# Side chains at the interface of a minibinder and an ANTAR domain protein

The target is an ANTAR domain-containing protein from Betaproteobacteria.

Target sequence: MMHTQLEAREISMLRAEIEILMSERQSLLKIAGTAAQLIAKLDNKILLGNACEFARALSVNLNVLSEETLCDALEKVRKKPIASE

Starting minibinder: SLSPEEQAEEVGEKVSELLYSGKKDEAREEARSFVKSLGNEEAAERVDIVMDAIFASDSPRVLRVVATFLNLILNVAALEAAN

This is the structural model for those sequences.
């Protein structure tokens, strides 16, 4: 009833906002996944100097992610196997 | 004169300034040029992955994370060059 024009516009605006947020989420997931891979490859070598400091800062940001989100991020940057290309 | 680690710190500061100034292409090239001068193609690929993602967003939060990540890439590449 009052779902006609005003609510249709609100739904359209909310969908646009969700699309923007989803796009930002995808960008953050790619960054987080790449960061997690790099940190994992560095093992004990990242204990030195500025690399350690930057790795620690990134790890703090990664630690606020749920385990499911972090897994999604790592999957997003995993090298594509043969069949799904 | 400057060690690879000192160069990475200097380049990292410049890249961060370029990012925060909205000069994304210049930031990418500065970071790419440095790691390529070290022969580190893997680091150059990481720079491109990060910078491709930033073109999808102008969020200050994304820019801060990207700057931190680029600095990590540069400093790790410098450490690898020292070994």
């Amino acid at each position: 009833m009052m779902h006609t024009q005003l609510e249709a516009r609100e739904i359209s605006m909310l969908r646009a906002e969700i699309e923007i947020l989803m796009s930002e989420r995808q960008s953050l997931l790619k960054i987080a996944g790449t960061a997690a891979q790099l940190i994992a490859k560095l093992d004990n070598k990242i204990l030195l100097g500025n690399a350690c400091e930057f790795a620690r800062a990134l790890s703090v940001n990664l630690n606020v992610l749920s385990e499911e989100t972090l897994c999604d991020a790592l999957e997003k940057v995993r090298k594509k196997p043969i069949a799904s290309e | 004169s400057l060690s690879p680690e000192e160069q990475a710190e200097e380049v990292g500061e410049k890249v961060s300034e370029l990012l925060y100034s909205g000069k994304k292409d210049e930031a990418r090239e500065e970071a790419r040029s440095f790691v390529k001068s070290l022969g580190n193609e893997e680091a150059a690929e990481r720079v491109d992955i990060v910078m491709d993602a930033i073109f999808a967003s102008d969020s200050p939060r994304v820019l801060r994370v990207v700057a931190t990540f680029l600095n990590l890439i540069l400093n790790v590449a410098a450490l690898e060059a020292a070994n």

All structures and binding effects described here are computed estimates, and only experiments could confirm them.

## The facing surfaces of helices 3 and 4

Round 1 makes F69L, in the binder's fourth helix, and gives a better predicted binder than the starting design. The start cannot be placed reliably on the target, whereas L69 settles among target I31, T34, A35 and L58. This patch is mostly aliphatic, and a flexible leucine probably fits it more easily than a rigid ring. The variant becomes the parent, the best design so far and the one that receives the next mutation.

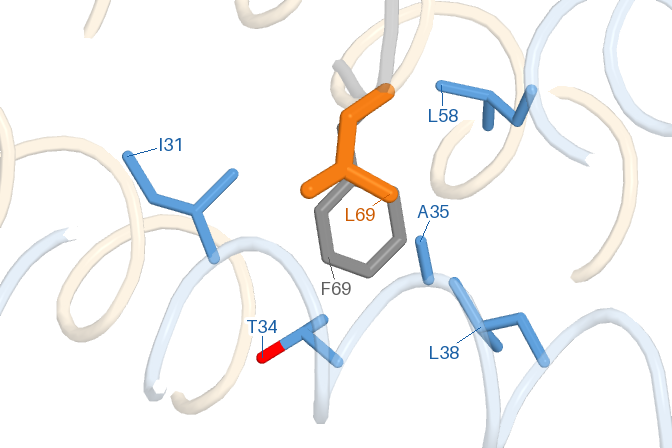
F69L is shown with the old side chain in gray, the new one in orange, and target I31, T34, A35, L38 and L58 in blue. The close-ups each come from a single predicted structure, whose polar contacts are dashed; the description keeps to bonds found in a majority of the models.

In round 2, R46A on helix 3 makes predicted binding far weaker. The parent's arginine lies against target T34 and L38, despite the like charge of target K41 nearby. With alanine, the binder no longer has a dependable docked position. The long side chain apparently supplies packing that is worth more than any repulsion costs.

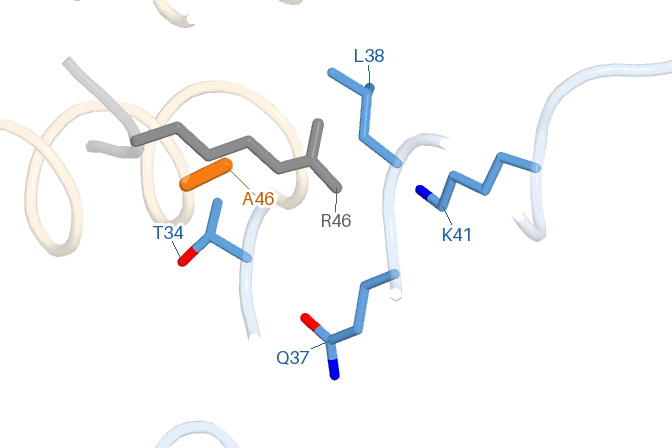
R46A is shown beside target T34, Q37, L38 and K41.

Round 3 tries V66G in helix 4, and the variant is predicted to bind better. Valine and glycine both merely graze target I31, so the contact changes lie elsewhere. Binder S59 now rests against target E24 and hydrogen bonds to it, binder R61 forms a salt bridge with the same glutamate, and binder V50 leaves target T34. Glycine usually costs helix stability, but removing the valine may let the binder settle toward target E24. The parent now carries F69L + V66G.

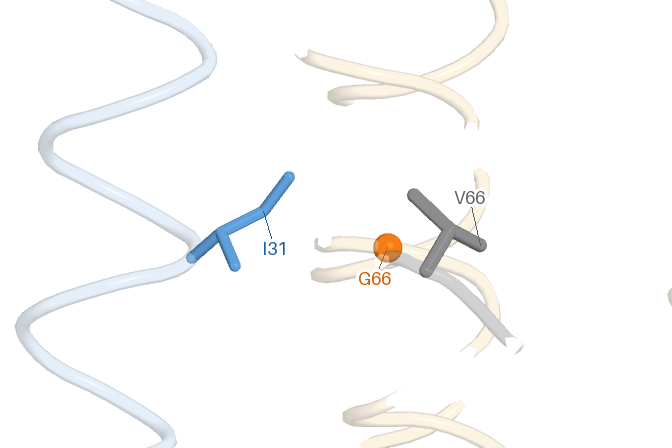
V66G is shown next to target I31.

With L69E, round 4 returns to the same helix and produces a far poorer predicted binder. Leucine's fit among target I31, T34, A35 and L58 gives way to a complex too uncertain to interpret. Burying a carboxylate in this largely nonpolar patch would mean stripping away its water with no countercharge in return, which is the likely problem. L69 stays.

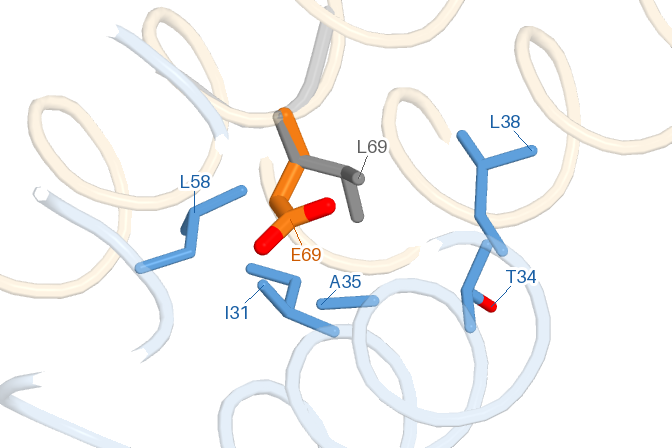
L69E is overlaid on the parent's pose, with target I31, T34, A35, L38 and L58.

## Helix 4 against target F54 and L58

Round 5 introduces N71F, and predicted binding is weaker. Both asparagine and phenylalanine contact target F54. The variant adds contacts from binder V50, A53 and V76 to target T34, K30 and L47 respectively, but binder T68, L69 and L72 all lose target L58. The ring seems to tilt helix 4 away from that leucine, and the additions do not appear to compensate.

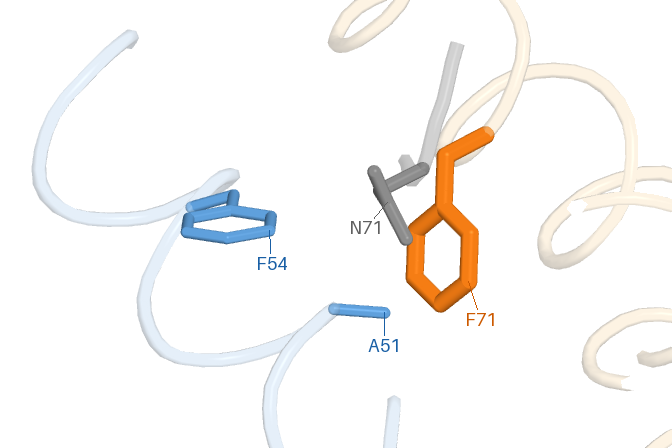
N71F is shown with target A51 and F54.

One residue along, the L72Y variant of round 6 is predicted to bind much worse. Leucine nestles among target L38, A51, F54, A55 and L58, of which tyrosine keeps only L38 and F54. Binder T68 also comes away from target F54 and L58, and binder L69 from target L58. The hollow is probably too tight for a phenol ring, which would prop the neighbouring residues off the surface.

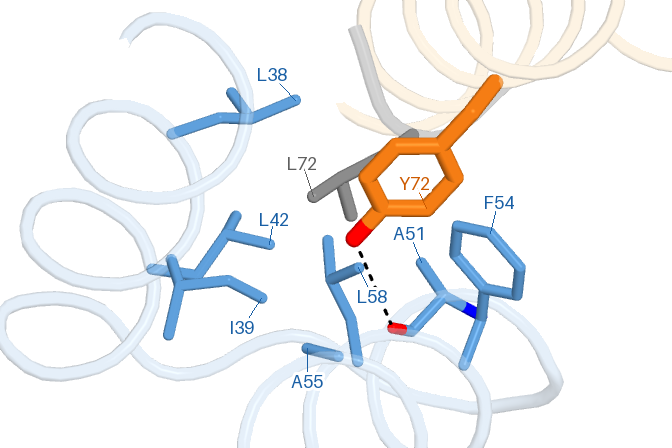
L72Y is shown among target L38, I39, L42, A51, F54, A55 and L58.

## Helix 3 along target S27 to T34

Round 7 makes A53L, a far poorer predicted binder than the parent. Alanine sits close against target S27 and I31, with a backbone hydrogen bond to the serine. Leucine touches target K30 and I31 but gives up S27, as does binder V62. A small side chain here probably lets the helices approach closely enough for that hydrogen bond.

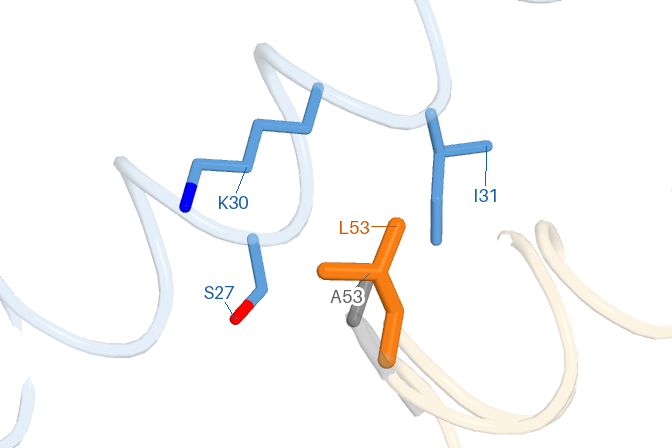
A53L is shown facing target S27, K30 and I31.

A helical turn away, I49K in round 8 leaves predicted binding much weaker. Isoleucine only brushes target K30 and T34, yet the lysine variant cannot be docked with any certainty. Such light contacts do not explain so large an effect. Repulsion from target K30 is one possibility, and poorer packing within the binder is another.

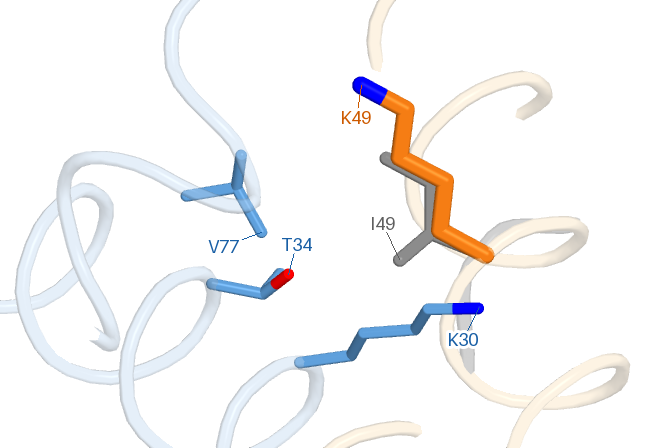
I49K is overlaid on the parent's pose, near target K30, T34 and V77.

## Along helix 4, from T68 to V76

Round 9 tests N71Y, still on the F69L + V66G parent, and it is predicted to bind worse. Tyrosine keeps asparagine's contact with target F54 and adds target A51, while binder V50 regains target T34. As with phenylalanine, however, binder T68, L69 and L72 all part from target L58. Extra contact at the rim again seems to come at the expense of the centre.

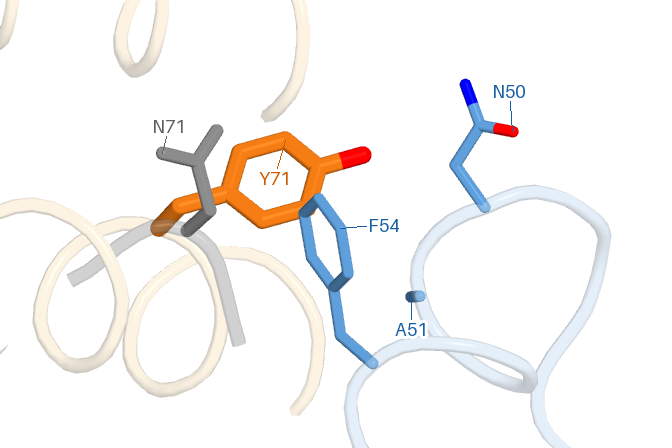
N71Y is shown beside target N50, A51 and F54.

T68M, in round 10, yields a poorer predicted binder. Threonine lies against target F54 and L58, whereas methionine only skims F54. Binder A53 picks up target K30, but binder L69 and L72 lose target L58. Although methionine is more hydrophobic, its length presumably suits this close approach less well than threonine's compact shape.

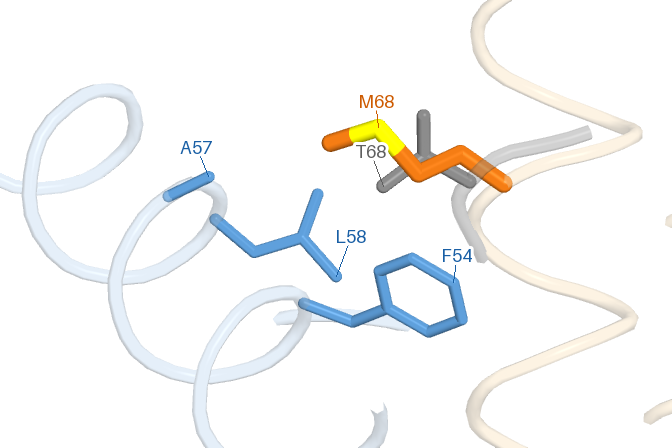
T68M is shown with target F54, A57 and L58.

Round 11 brings L72K, and predicted binding is far weaker. Of leucine's partners, target L38, A51, F54, A55 and L58, lysine retains only F54. The binder shifts on the target, with binder V65 leaving target I31 and binder T68 leaving target F54 and L58. The hollow probably cannot bury a charge. Taken with the tyrosine result, this suggests that position 72 needs a nonpolar side chain of about leucine's size.

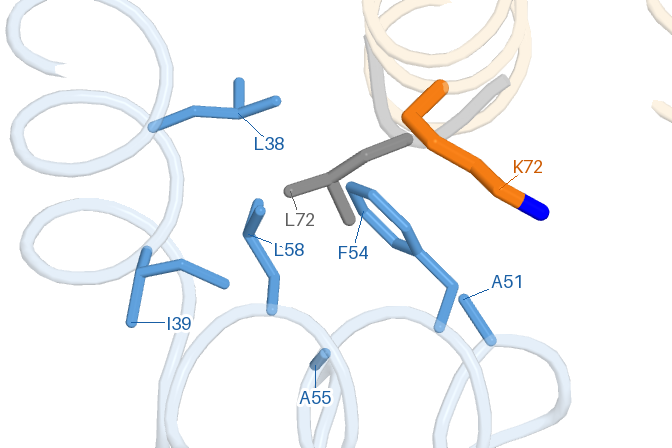
L72K is shown among target L38, I39, A51, F54, A55 and L58.

In round 12, V76Y leaves predicted binding essentially unchanged. Valine touches target L38, and tyrosine extends that contact to target L42, while the salt bridge between binder E80 and target K41 disappears. The gain and loss may cancel. There appears to be room for a ring at this end of the helix, but the parent keeps valine.

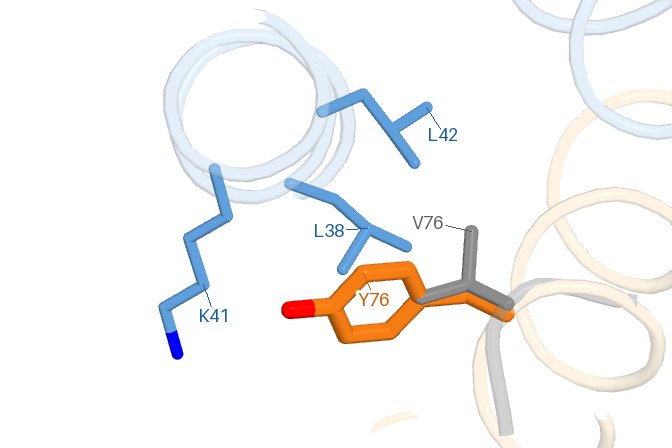
V76Y is shown near target L38, K41 and L42.

The mutation in round 13 is N71W, and the result is a much poorer predicted binder. Tryptophan contacts target F54 just as asparagine does, but binder T68 loses that phenylalanine and binder L72 loses target L58. Every aromatic tried at position 71 thus disturbs its neighbours' packing, and the largest does most harm, which points to crowding.

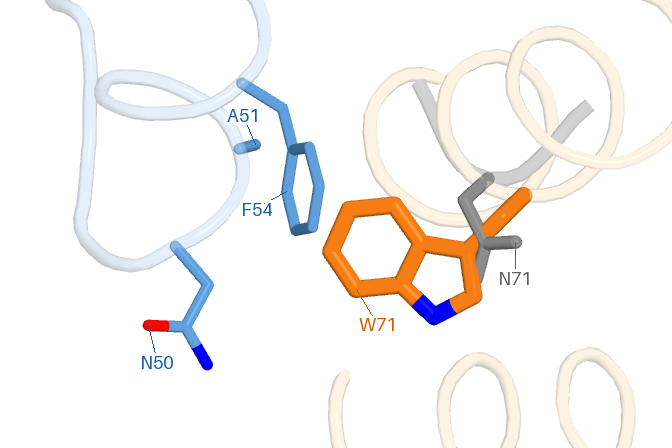
N71W is shown beside target N50, A51 and F54.

## The loop and the charged residues of helix 3

Round 14 places S59E in the loop between helices 3 and 4, and the variant is predicted to bind worse. Serine touches and hydrogen bonds to target E24, whereas glutamate finds no lasting partner. Also lost are binder R61's salt bridge to target E24, binder A53's backbone hydrogen bond to target S27, and binder V62's contact with that serine. Repulsion between the glutamates plausibly loosens this whole end of the interface.

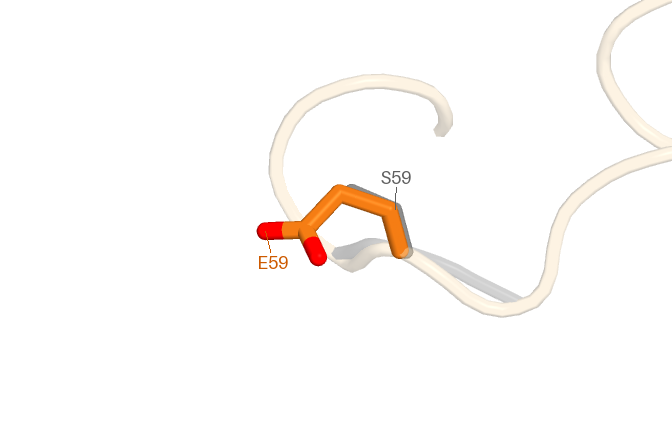
S59E is shown with the parent overlaid on the variant's pose and no target residue near enough to draw.

With E45M on helix 3 in round 15, predicted binding stays about level. Glutamate forms a salt bridge with target K79, which methionine only lightly contacts. The ion pair seems to contribute little, as is common when water competes for both charges. The mutation is not carried forward.

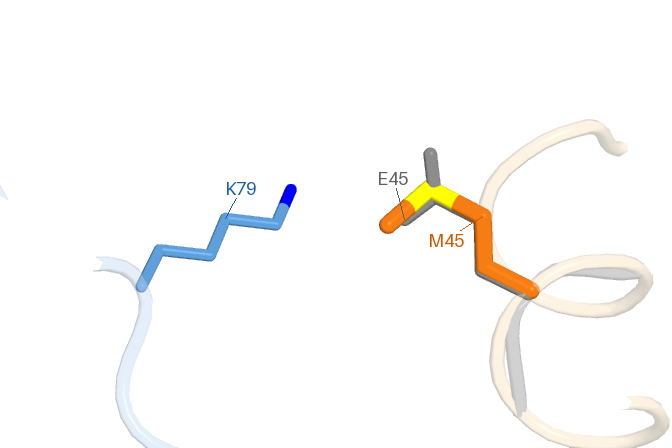
E45M is shown with target K79.

Next door, R46M in round 16 gives a far poorer predicted binder. Where arginine lies along target T34 and L38, methionine leaves the binder without a well-defined placement, just as alanine does. Methionine is long and nonpolar, so a greasy stem alone seems insufficient. Arginine's particular reach or its charged head may matter, though the contacts do not show how, since the charge they place nearby is the positive one of target K41.

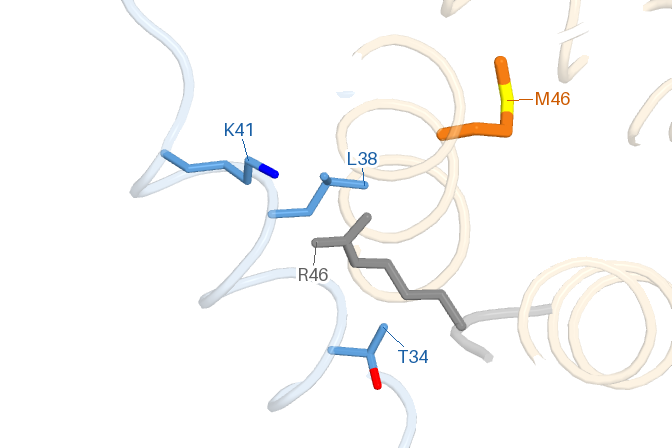
R46M is overlaid on the parent's pose, with target T34, L38 and K41.

## Helix 4 near target I31 and N61

Round 17 makes V65F, and predicted binding is stronger. Valine rests on target I31, while phenylalanine lies instead against target N61. The longer side chain may span a gap that valine cannot, reaching further along the stretch of target that carries F54 and L58. Unlike the rings at positions 71 and 72, it costs its neighbours no contacts. The mutation is kept.

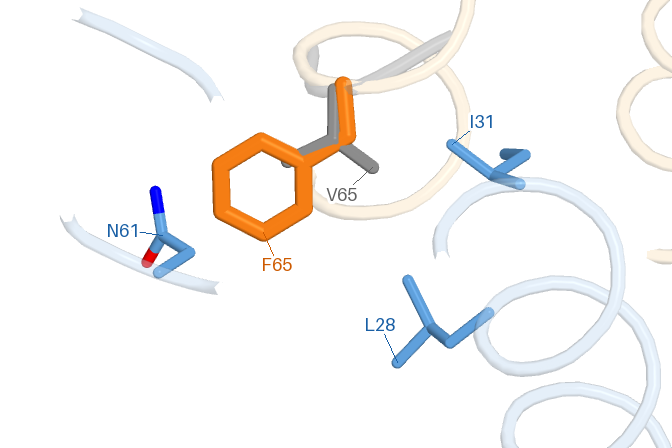
V65F is shown with target L28, I31 and N61.

## The whole interface

The best design in the series is F69L + V66G + V65F, which is predicted to bind far better than the start.

Final sequence: SLSPEEQAEEVGEKVSELLYSGKKDEAREEARSFVKSLGNEEAAERVDIVMDAIFASDSPRVLRFGATLLNLILNVAALEAAN

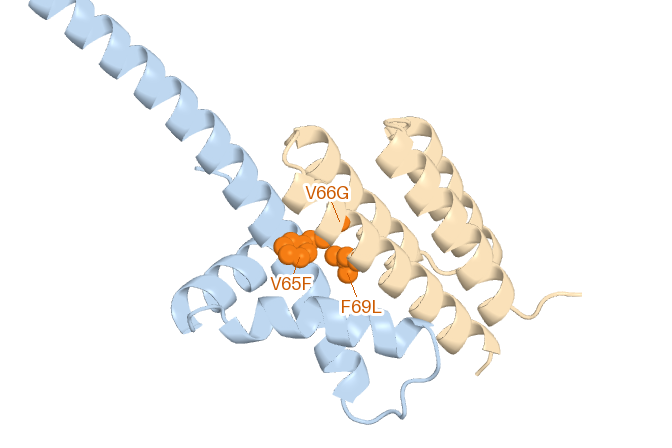
The final complex is shown with the target in pale blue, the binder in pale orange, and the side chains changed by F69L + V66G + V65F as orange spheres.

The predictions favor a binder whose helix 4 lies snugly on the target's nonpolar surface around I31, L38, F54 and L58. Leucines at binder positions 69 and 72 form the centre, flanked by compact T68 and N71. An aromatic ring is favored at binder position 65 and tolerated at 76, while glycine is preferred to valine at 66.

On helix 3, the predictions favor arginine at 46, isoleucine at 49 and a small alanine at 53, close to target S27. In the loop they favor serine at 59, hydrogen bonded to target E24. The final model has further polar links around this core, with binder E9 hydrogen bonding to target N50, binder A56 making a backbone hydrogen bond to target S23, and binder E42 pairing with target K41, though no round tests these individually.

The predictions disfavor charge or aromatic bulk at binder positions 69 and 72, larger side chains at 53, 68 and 71, lysine at 49, glutamate at 59, and replacing R46 with a nonpolar residue. Added contacts at the rim deserve caution when they cost packing at the centre, because every variant that loses contact with target L58 is a poorer predicted binder.